Researcher: The target is RsmD, a 16S rRNA guanine methyltransferase from Acidaminobacter, and the binder is a 63-residue minibinder.

The target sequence is MRVIAGSKRGLKLEALEGLETRPTTDRVKEALFNLIQFEIQGSKVLDLFGGSGALGIESLSRGAEHVVFVDQSRASARVIARNLERAKFQDAAKILTQDWMAALSQLENSEFDLVFVDPPYNAALETLVLEKLDLFNLLSEDAIVVIEHPASRALPETVSGYSFLKSRHYGITALSLYRRHMNDNSNLPG

The starting design is MTREELEELLRRLTAARMATGAEMLRIDASGDQSREARKYAVALGIRHRELRRMEMRVRRALQ

Predicted complex (target, then binder):
């Protein structure tokens, strides 16, 4: 797989074993970044269940400020680290080799603008992740949460604290986007 | 603020956000990867986000 756009366009990234059918993944990644193209520049990004680091590294190439990668697999963490070194993004990234729940607790009160959620094939983690992101105050106002999930499993359109933006299907993969609600106590300018 | 003043503010915020987005697209299309262009693109991204937040707050006040 490769970086599609930005300062590191064309850079080849090391794959995690078992992800060798990359053409579909690259297509999904390109479509995703088109959907969120205005959200990336200067953003603080959380790449939860980071895998090889493809989404977080693409974000950095496109101008994200900083990415925190979370993956409990040490093999994944080493691949992410090598890919960050290849891209020369080590200083803009942090890797947490921890269970996702422990990582979120550690990150409490971080204000991420963009969160990628691509959990292993387990039921019900998607909505639990949304709940915990809110519980640990991890999201900036109007933050975007992007969930990659099987197309066969529709995610709920009603999730407390979020507005459902859209769902897009790309073969057997779906992307569902949620926006964090604005705080009710915000004052108007002026 | 009156409803008319909020509606005018919303129009101005929406226009500014759209102009900021257009400039972000222009810089991306230019292919300029210099440090200066990247810093400018980041500043535009931050500005776009700030304008969107203000726009949404005004929209809520009008509901």
């Amino acid at each position: 797989m490769r970086v599609i756009a930005g300062s590191k366009r064309g850079l080849k990234l090391e794959a995690l074993e078992g992800l060798e059918t990359r053409p579909t993944t690259d297509r999904v990644k390109e479509a995703l970044f088109n959907l969120i193209q205005f959200e990336i520049q200067g953003s603080k990004v959380l790449d939860l269940f980071g895998g090889s680091g493809a989404l977080g590294i693409e974000s950095l190439s496109r101008g994200a400020e900083h990415v925190v990668f979370v993956d409990q697999s040490r093999a994944s963490a080493r691949v992410i680290a090598r890919n960050l070194e290849r891209a020369k993004f080590q200083d803009a990234a942090k890797i947490l080799t921890q269970d996702w729940m422990a990582a979120l607790s550690q990150l409490e009160n971080s204000e991420f603008d963009l969160v990628f959620v691509d959990p292993p094939y387990n039921a019900a983690l998607e909505t639990l992740v949304l709940e915990k992101l809110d519980l640990f105050n991890l999201l900036s106002e109007d933050a975007i949460v992007v969930i990659e999930h099987p197309a066969s499993r529709a995610l709920p359109e009603t999730v407390s604290g979020y507005s459902f933006l859209k769902s897009r299907h790309y073969g057997i993969t779906a992307l569902s986007l949620y926006r964090r609600h604005m705080n009710d106590n915000s004052n108007l300018p002026g | 603020m009156t409803r008319e003043e909020l509606e005018e503010l919303l129009r101005r915020l929406t226009a500014a956000r759209m102009a900021t987005g257009a400039e972000m697209l222009r810089i991306d299309a230019s292919g300029d990867q210099s440090r200066e262009a990247r810093k400018y693109a980041v500043a535009l991204g931050i500005r776009h986000r700030e304008l969107r937040r203000m726009e949404m707050r005004v929209r809520r006040a009008l509901q």

Where does it sit?

Modeller: Its two helices face a site spanning the target's Ser7 loop, the stretch around Phe38 and Glu39, the acidic Glu141 and Asp142, and the tail beyond Arg179. All structures and outcomes here are computed predictions, not measurements.

Researcher: How does changing the binder's isoleucine 46 to valine and arginine 52 to glutamate affect binding?

Modeller: Predicted binding suffers greatly, and the binder cannot be placed reliably. Arg52 forms salt bridges with the target's Glu39 and Asp142, which would probably repel glutamate, while Ile46 only grazes target Gln41 and Gly42. This design cannot separate the two replacements.

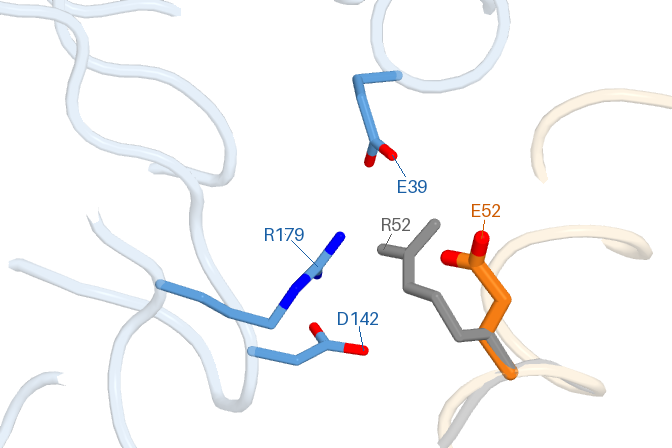
Arginine 52 to glutamate, overlaid on the earlier pose, with the old side chain gray, the new orange, and target Glu39, Asp142 and Arg179 blue. Each close-up shows one of several predicted models, with close polar atoms joined by dashes; only those that persist from model to model count as bonds in the text.

Researcher: Does valine 58 to arginine gain or lose affinity?

Modeller: Neither, by prediction. Valine brushes the target's Leu188 and arginine its Gly190, so neither seems to contribute much. The starting design stays.

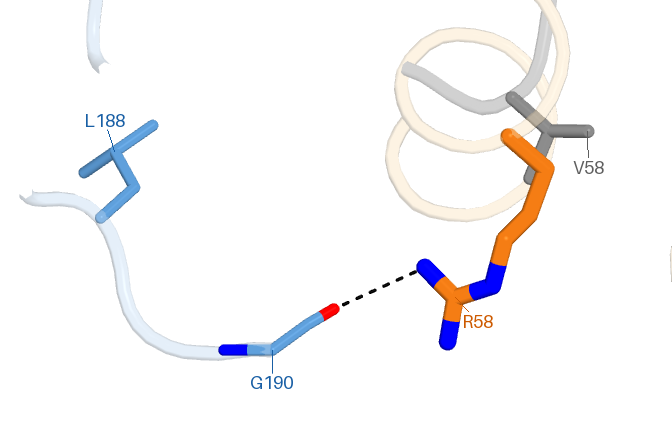
Valine 58 to arginine, with target Leu188 and Gly190.

Researcher: Does arginine 53 to tyrosine make a weaker or stronger partner?

Modeller: Far weaker, the model suggests. Arg53 lies against the target's Glu141, Asp142 and Met182, whereas tyrosine yields no dependable arrangement. A neutral ring probably suits this acidic patch poorly.

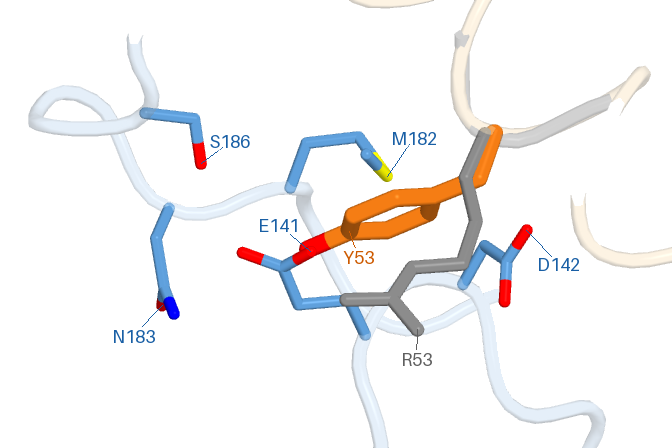
Arginine 53 to tyrosine, overlaid on the earlier pose, with target Glu141, Asp142 and Met182.

Researcher: Is binding enhanced by lysine 39 to alanine with tyrosine 40 to arginine?

Modeller: Yes, predicted binding is enhanced, and both carry forward. Neither position steadily touches the target, before or after. Elsewhere, binder Arg49 gains a hydrogen bond to the target's Gly42 backbone, and binder Met56 settles against target Asp142. The effect looks indirect and cannot be assigned to either replacement.

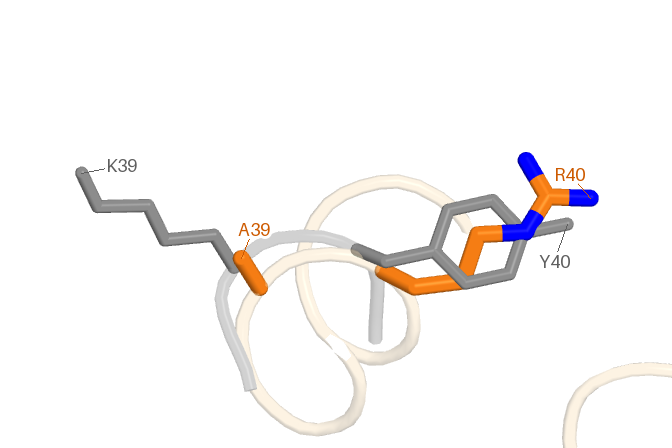
Lysine 39 to alanine and tyrosine 40 to arginine, with no target residue near enough to draw.

Researcher: Would methionine 24 to leucine with arginine 52 to lysine be preferred over the best design so far?

Modeller: No, it is predicted to bind far worse, with no trustworthy placement. Met24 rests on the target's Phe38 and Gln41, and Arg52 bridges its Glu39 and Asp142. Lysine keeps the charge but may not span both acids, though either replacement could be responsible.

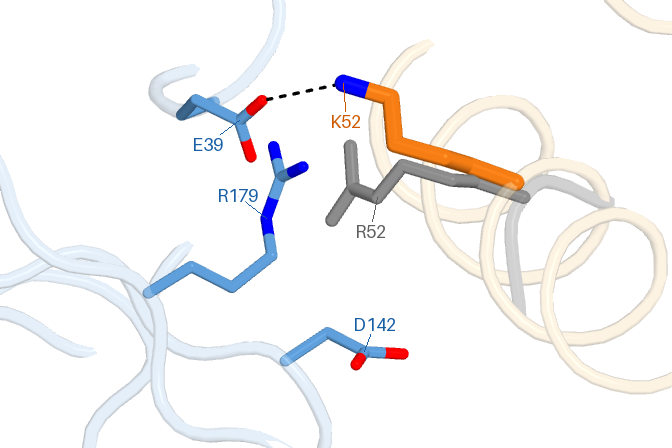
Arginine 52 to lysine, with target Glu39, Asp142 and Arg179.

Researcher: What is the effect of isoleucine 46 to valine alone?

Modeller: Modelled binding is essentially unaltered, so Ile46 stays. Both side chains just skim the target's Gln41 and Gly42. That points to Glu52 as the problem in the earlier pair.

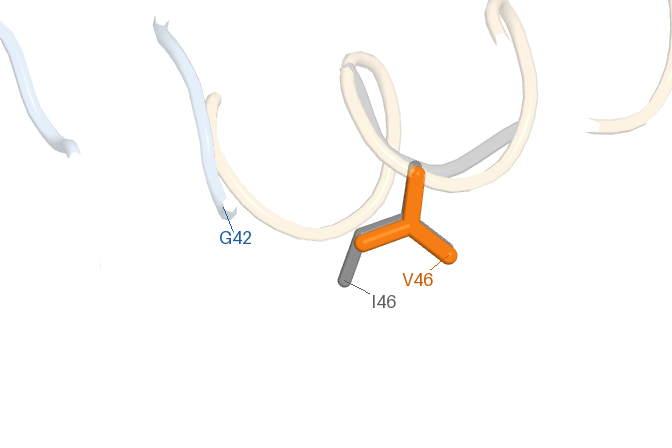
Isoleucine 46 to valine, with target Gly42.

Researcher: Does leucine 25 to phenylalanine lose or gain affinity?

Modeller: It loses predicted affinity. Leucine nestles against the target's Phe38, whereas phenylalanine only grazes its Gln37. Binder Leu9 and Met56 also lose contact with target Pro189 and Asp142, respectively. The larger ring apparently fits less well.

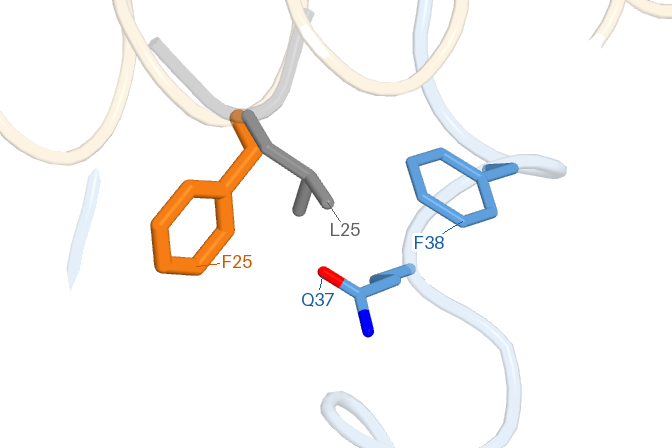
Leucine 25 to phenylalanine, with target Gln37 and Phe38.

Researcher: Is the design with arginine 52 to tryptophan a weaker or stronger partner?

Modeller: Much weaker, as modelled. Tryptophan lies against the target's Asp142 and Arg179 but forfeits the salt bridges to Glu39 and Asp142. Packing seems no substitute for charge pairing, even though arginine sits near the like-charged Arg179.

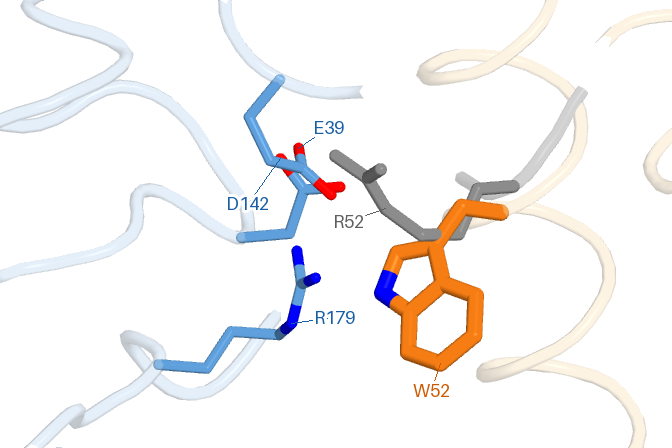
Arginine 52 to tryptophan, with target Glu39, Asp142 and Arg179.

Researcher: Does methionine 1 to phenylalanine enhance binding?

Modeller: No, predicted binding is about the same, and Met1 stays. The ring rests on the target's Pro189 and Gly190, where methionine hardly reaches. Losses elsewhere, including binder Arg60's salt bridge to target Asp184, may offset that.

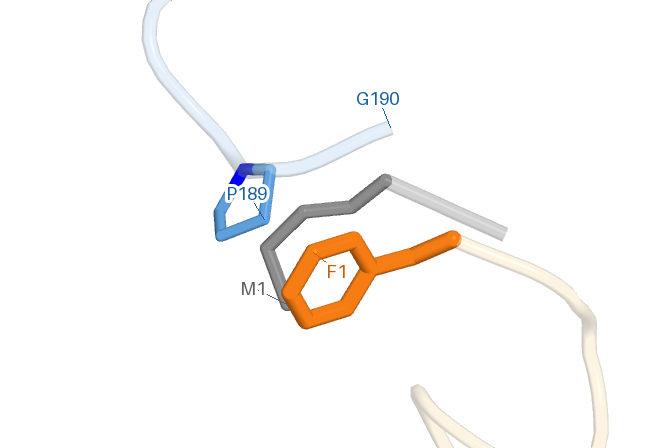
Methionine 1 to phenylalanine, with target Pro189 and Gly190.

Researcher: Would valine 42 to tyrosine with arginine 57 to alanine be preferred?

Modeller: No, the best design so far is expected to bind far better. Tyrosine turns valine's glancing contacts into packing on the target's Gly42 and Glu65, with a hydrogen bond to the latter. Alanine, however, gives up arginine's salt bridge to target Glu141 and its packing on Met182 and Leu188. That loss plausibly dominates, but it is not isolated.

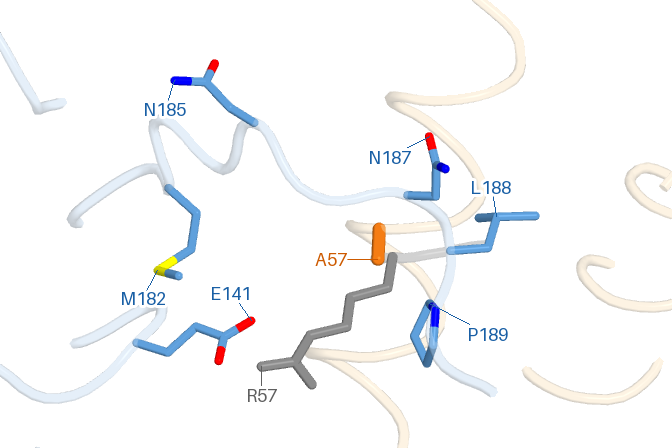
Arginine 57 to alanine, with target Glu141, Met182 and Leu188.

Researcher: How does methionine 24 to isoleucine affect binding?

Modeller: Computed binding is practically unchanged, so Met24 stays. Isoleucine loses the target's Gln41 but still meets its Phe38, suggesting that this hydrophobic contact matters more.

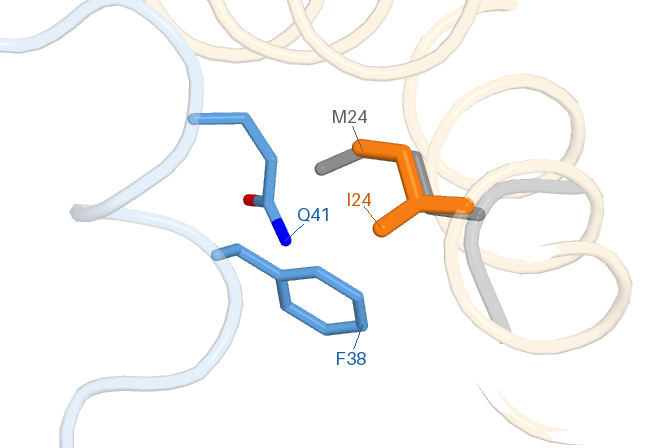
Methionine 24 to isoleucine, with target Phe38 and Gln41.

Researcher: Does histidine 48 to phenylalanine lose or gain affinity?

Modeller: It gains predicted affinity and carries forward. Both rings lie against the target's Phe38, but the less polar phenylalanine probably makes a better neighbour. Binder Arg49 also shifts, hydrogen bonding to the backbone of target Phe38 instead of Glu39 and Gly42.

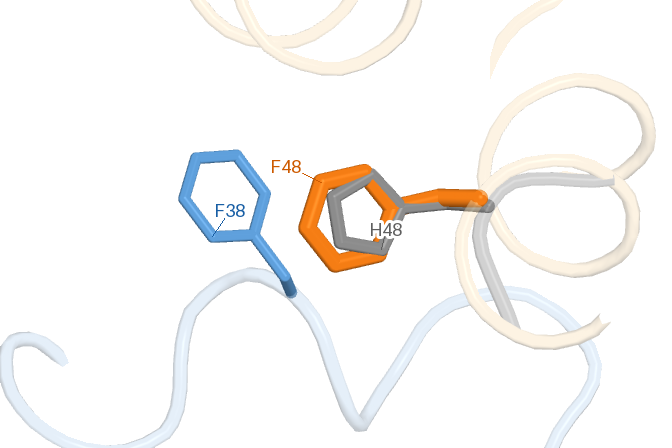
Histidine 48 to phenylalanine, with target Phe38.

Researcher: Does arginine 38 to valine with arginine 52 to methionine make a weaker or stronger partner?

Modeller: Far weaker, according to the prediction. Binder Arg38 has only a faint contact with target Ser7, which valine loses. Methionine scarcely reaches the target's Glu39 and Arg179 and cannot form arginine's salt bridges. Given the other designs at position 52, that is the likelier cause.

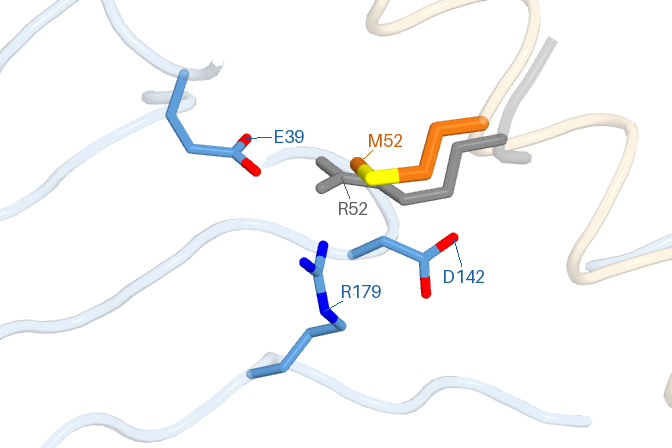
Arginine 52 to methionine, with target Glu39, Asp142 and Arg179.

Researcher: Is binding enhanced by glutamine 33 to lysine?

Modeller: No, modelled binding is diminished. Glutamine sits against the target's Gly6 and Ser7 and hydrogen bonds to the Ser7 backbone, while lysine merely brushes Gly6. A neutral amide seems to suit this loop better.

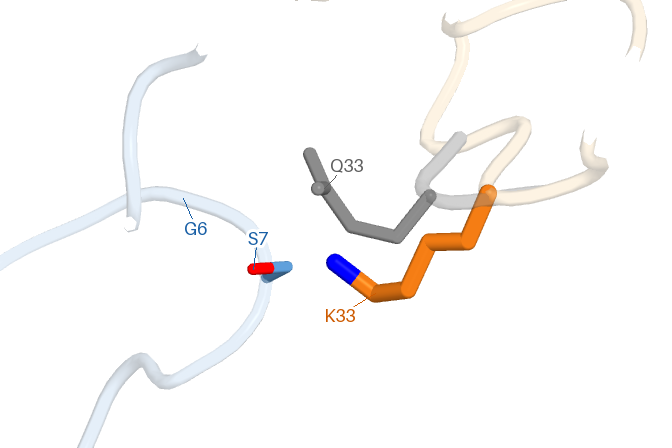
Glutamine 33 to lysine, with target Gly6 and Ser7.

Researcher: Would glycine 45 to asparagine be preferred?

Modeller: No, predictions strongly favor the best design so far. Glycine lightly touches the target's Gln41, and with asparagine no convincing complex emerges. The binder's helix may pass too close to leave room for that side chain.

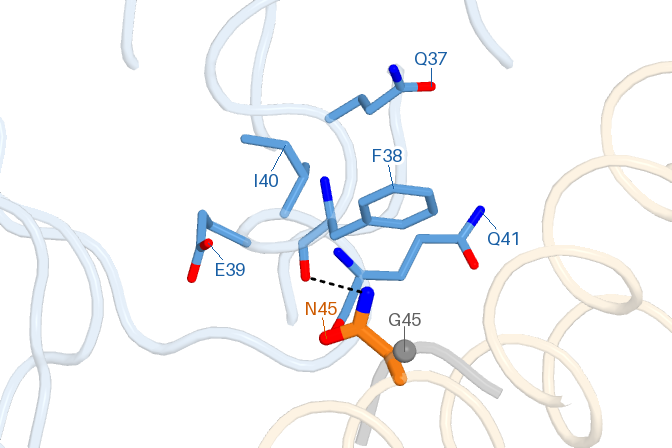
Glycine 45 to asparagine, with target Gln37 through Gln41.

Researcher: What is the effect of methionine 1 to glutamate with leucine 25 to phenylalanine?

Modeller: Predicted binding suffers. Position 1 only skims the target's tail either way, while Phe25 again trades packing on target Phe38 for a brush with Gln37. That replacement is unfavorable alone, so it could explain the result.

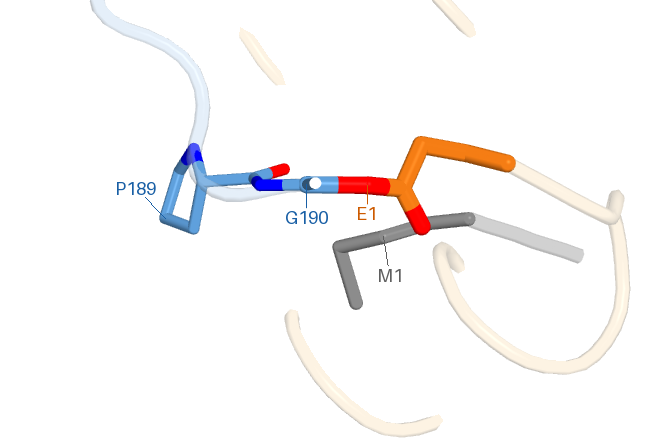
Methionine 1 to glutamate, with target Pro189 and Gly190.

Researcher: Does arginine 53 to glycine gain or lose affinity?

Modeller: It loses affinity in the model. Arginine's salt bridge to the target's Asp142 and its packing on Met182 vanish, leaving a faint touch on Asp142. Tyrosine's larger penalty may reflect awkward bulk on top of lost charge.

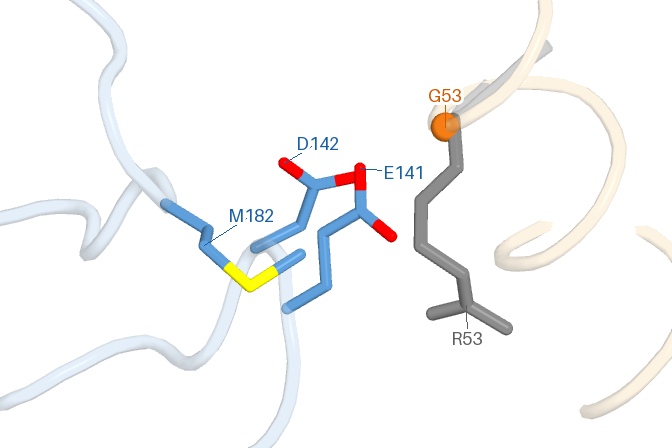
Arginine 53 to glycine, with target Glu141, Asp142 and Met182.

Researcher: Does methionine 24 to leucine alone make a weaker or stronger partner?

Modeller: Apparently neither, as computed, so Met24 stays. Leucine keeps the contact with the target's Phe38 and adds its Gln41. This implicates Lys52 in the earlier pairing with Leu24.

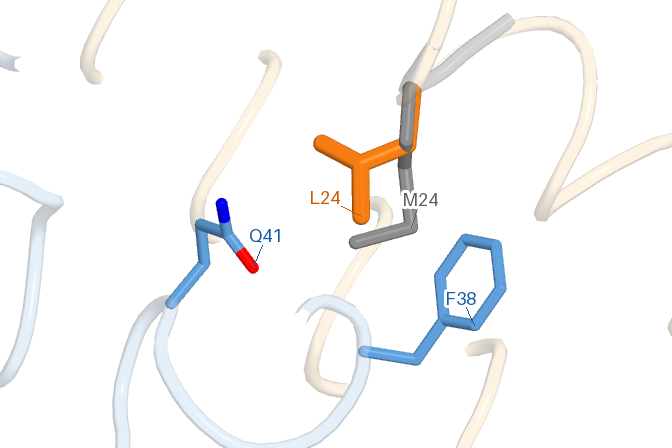
Methionine 24 to leucine, with target Phe38 and Gln41.

Researcher: Which design is best overall?

Modeller: The one combining lysine 39 to alanine, tyrosine 40 to arginine and histidine 48 to phenylalanine. It is predicted to bind far better than the start, with a confidently modelled interface.

Its sequence is MTREELEELLRRLTAARMATGAEMLRIDASGDQSREARARAVALGIRFRELRRMEMRVRRALQ

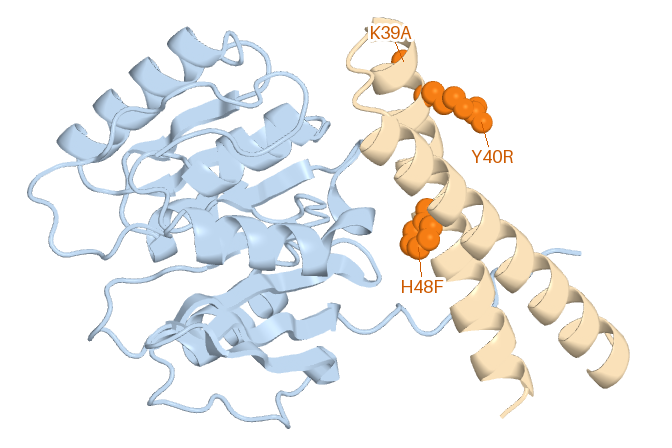
The final complex, with the target pale blue, the binder pale orange, and side chains that differ from the start as orange spheres.

Researcher: What does this target want from a binder?

Modeller: The predictions favor arginines facing its acids: binder Arg52 against target Glu39 and Asp142, Arg53 against Asp142, and probably Arg57 against Glu141. Around the target's Phe38 they favor hydrophobic binder residues: phenylalanine at 48, leucine at 25, and methionine, leucine or isoleucine at 24. They also favor the binder's Gln33 for its backbone hydrogen bond, the tiny Gly45, and Ala39 with Arg40 as a pair.

Binder positions 1, 46 and 58 tolerate the single replacements tried. The predictions argue against phenylalanine at 25, lysine at 33, asparagine at 45, and giving up arginine at 53 or 52, where even lysine seems inadequate.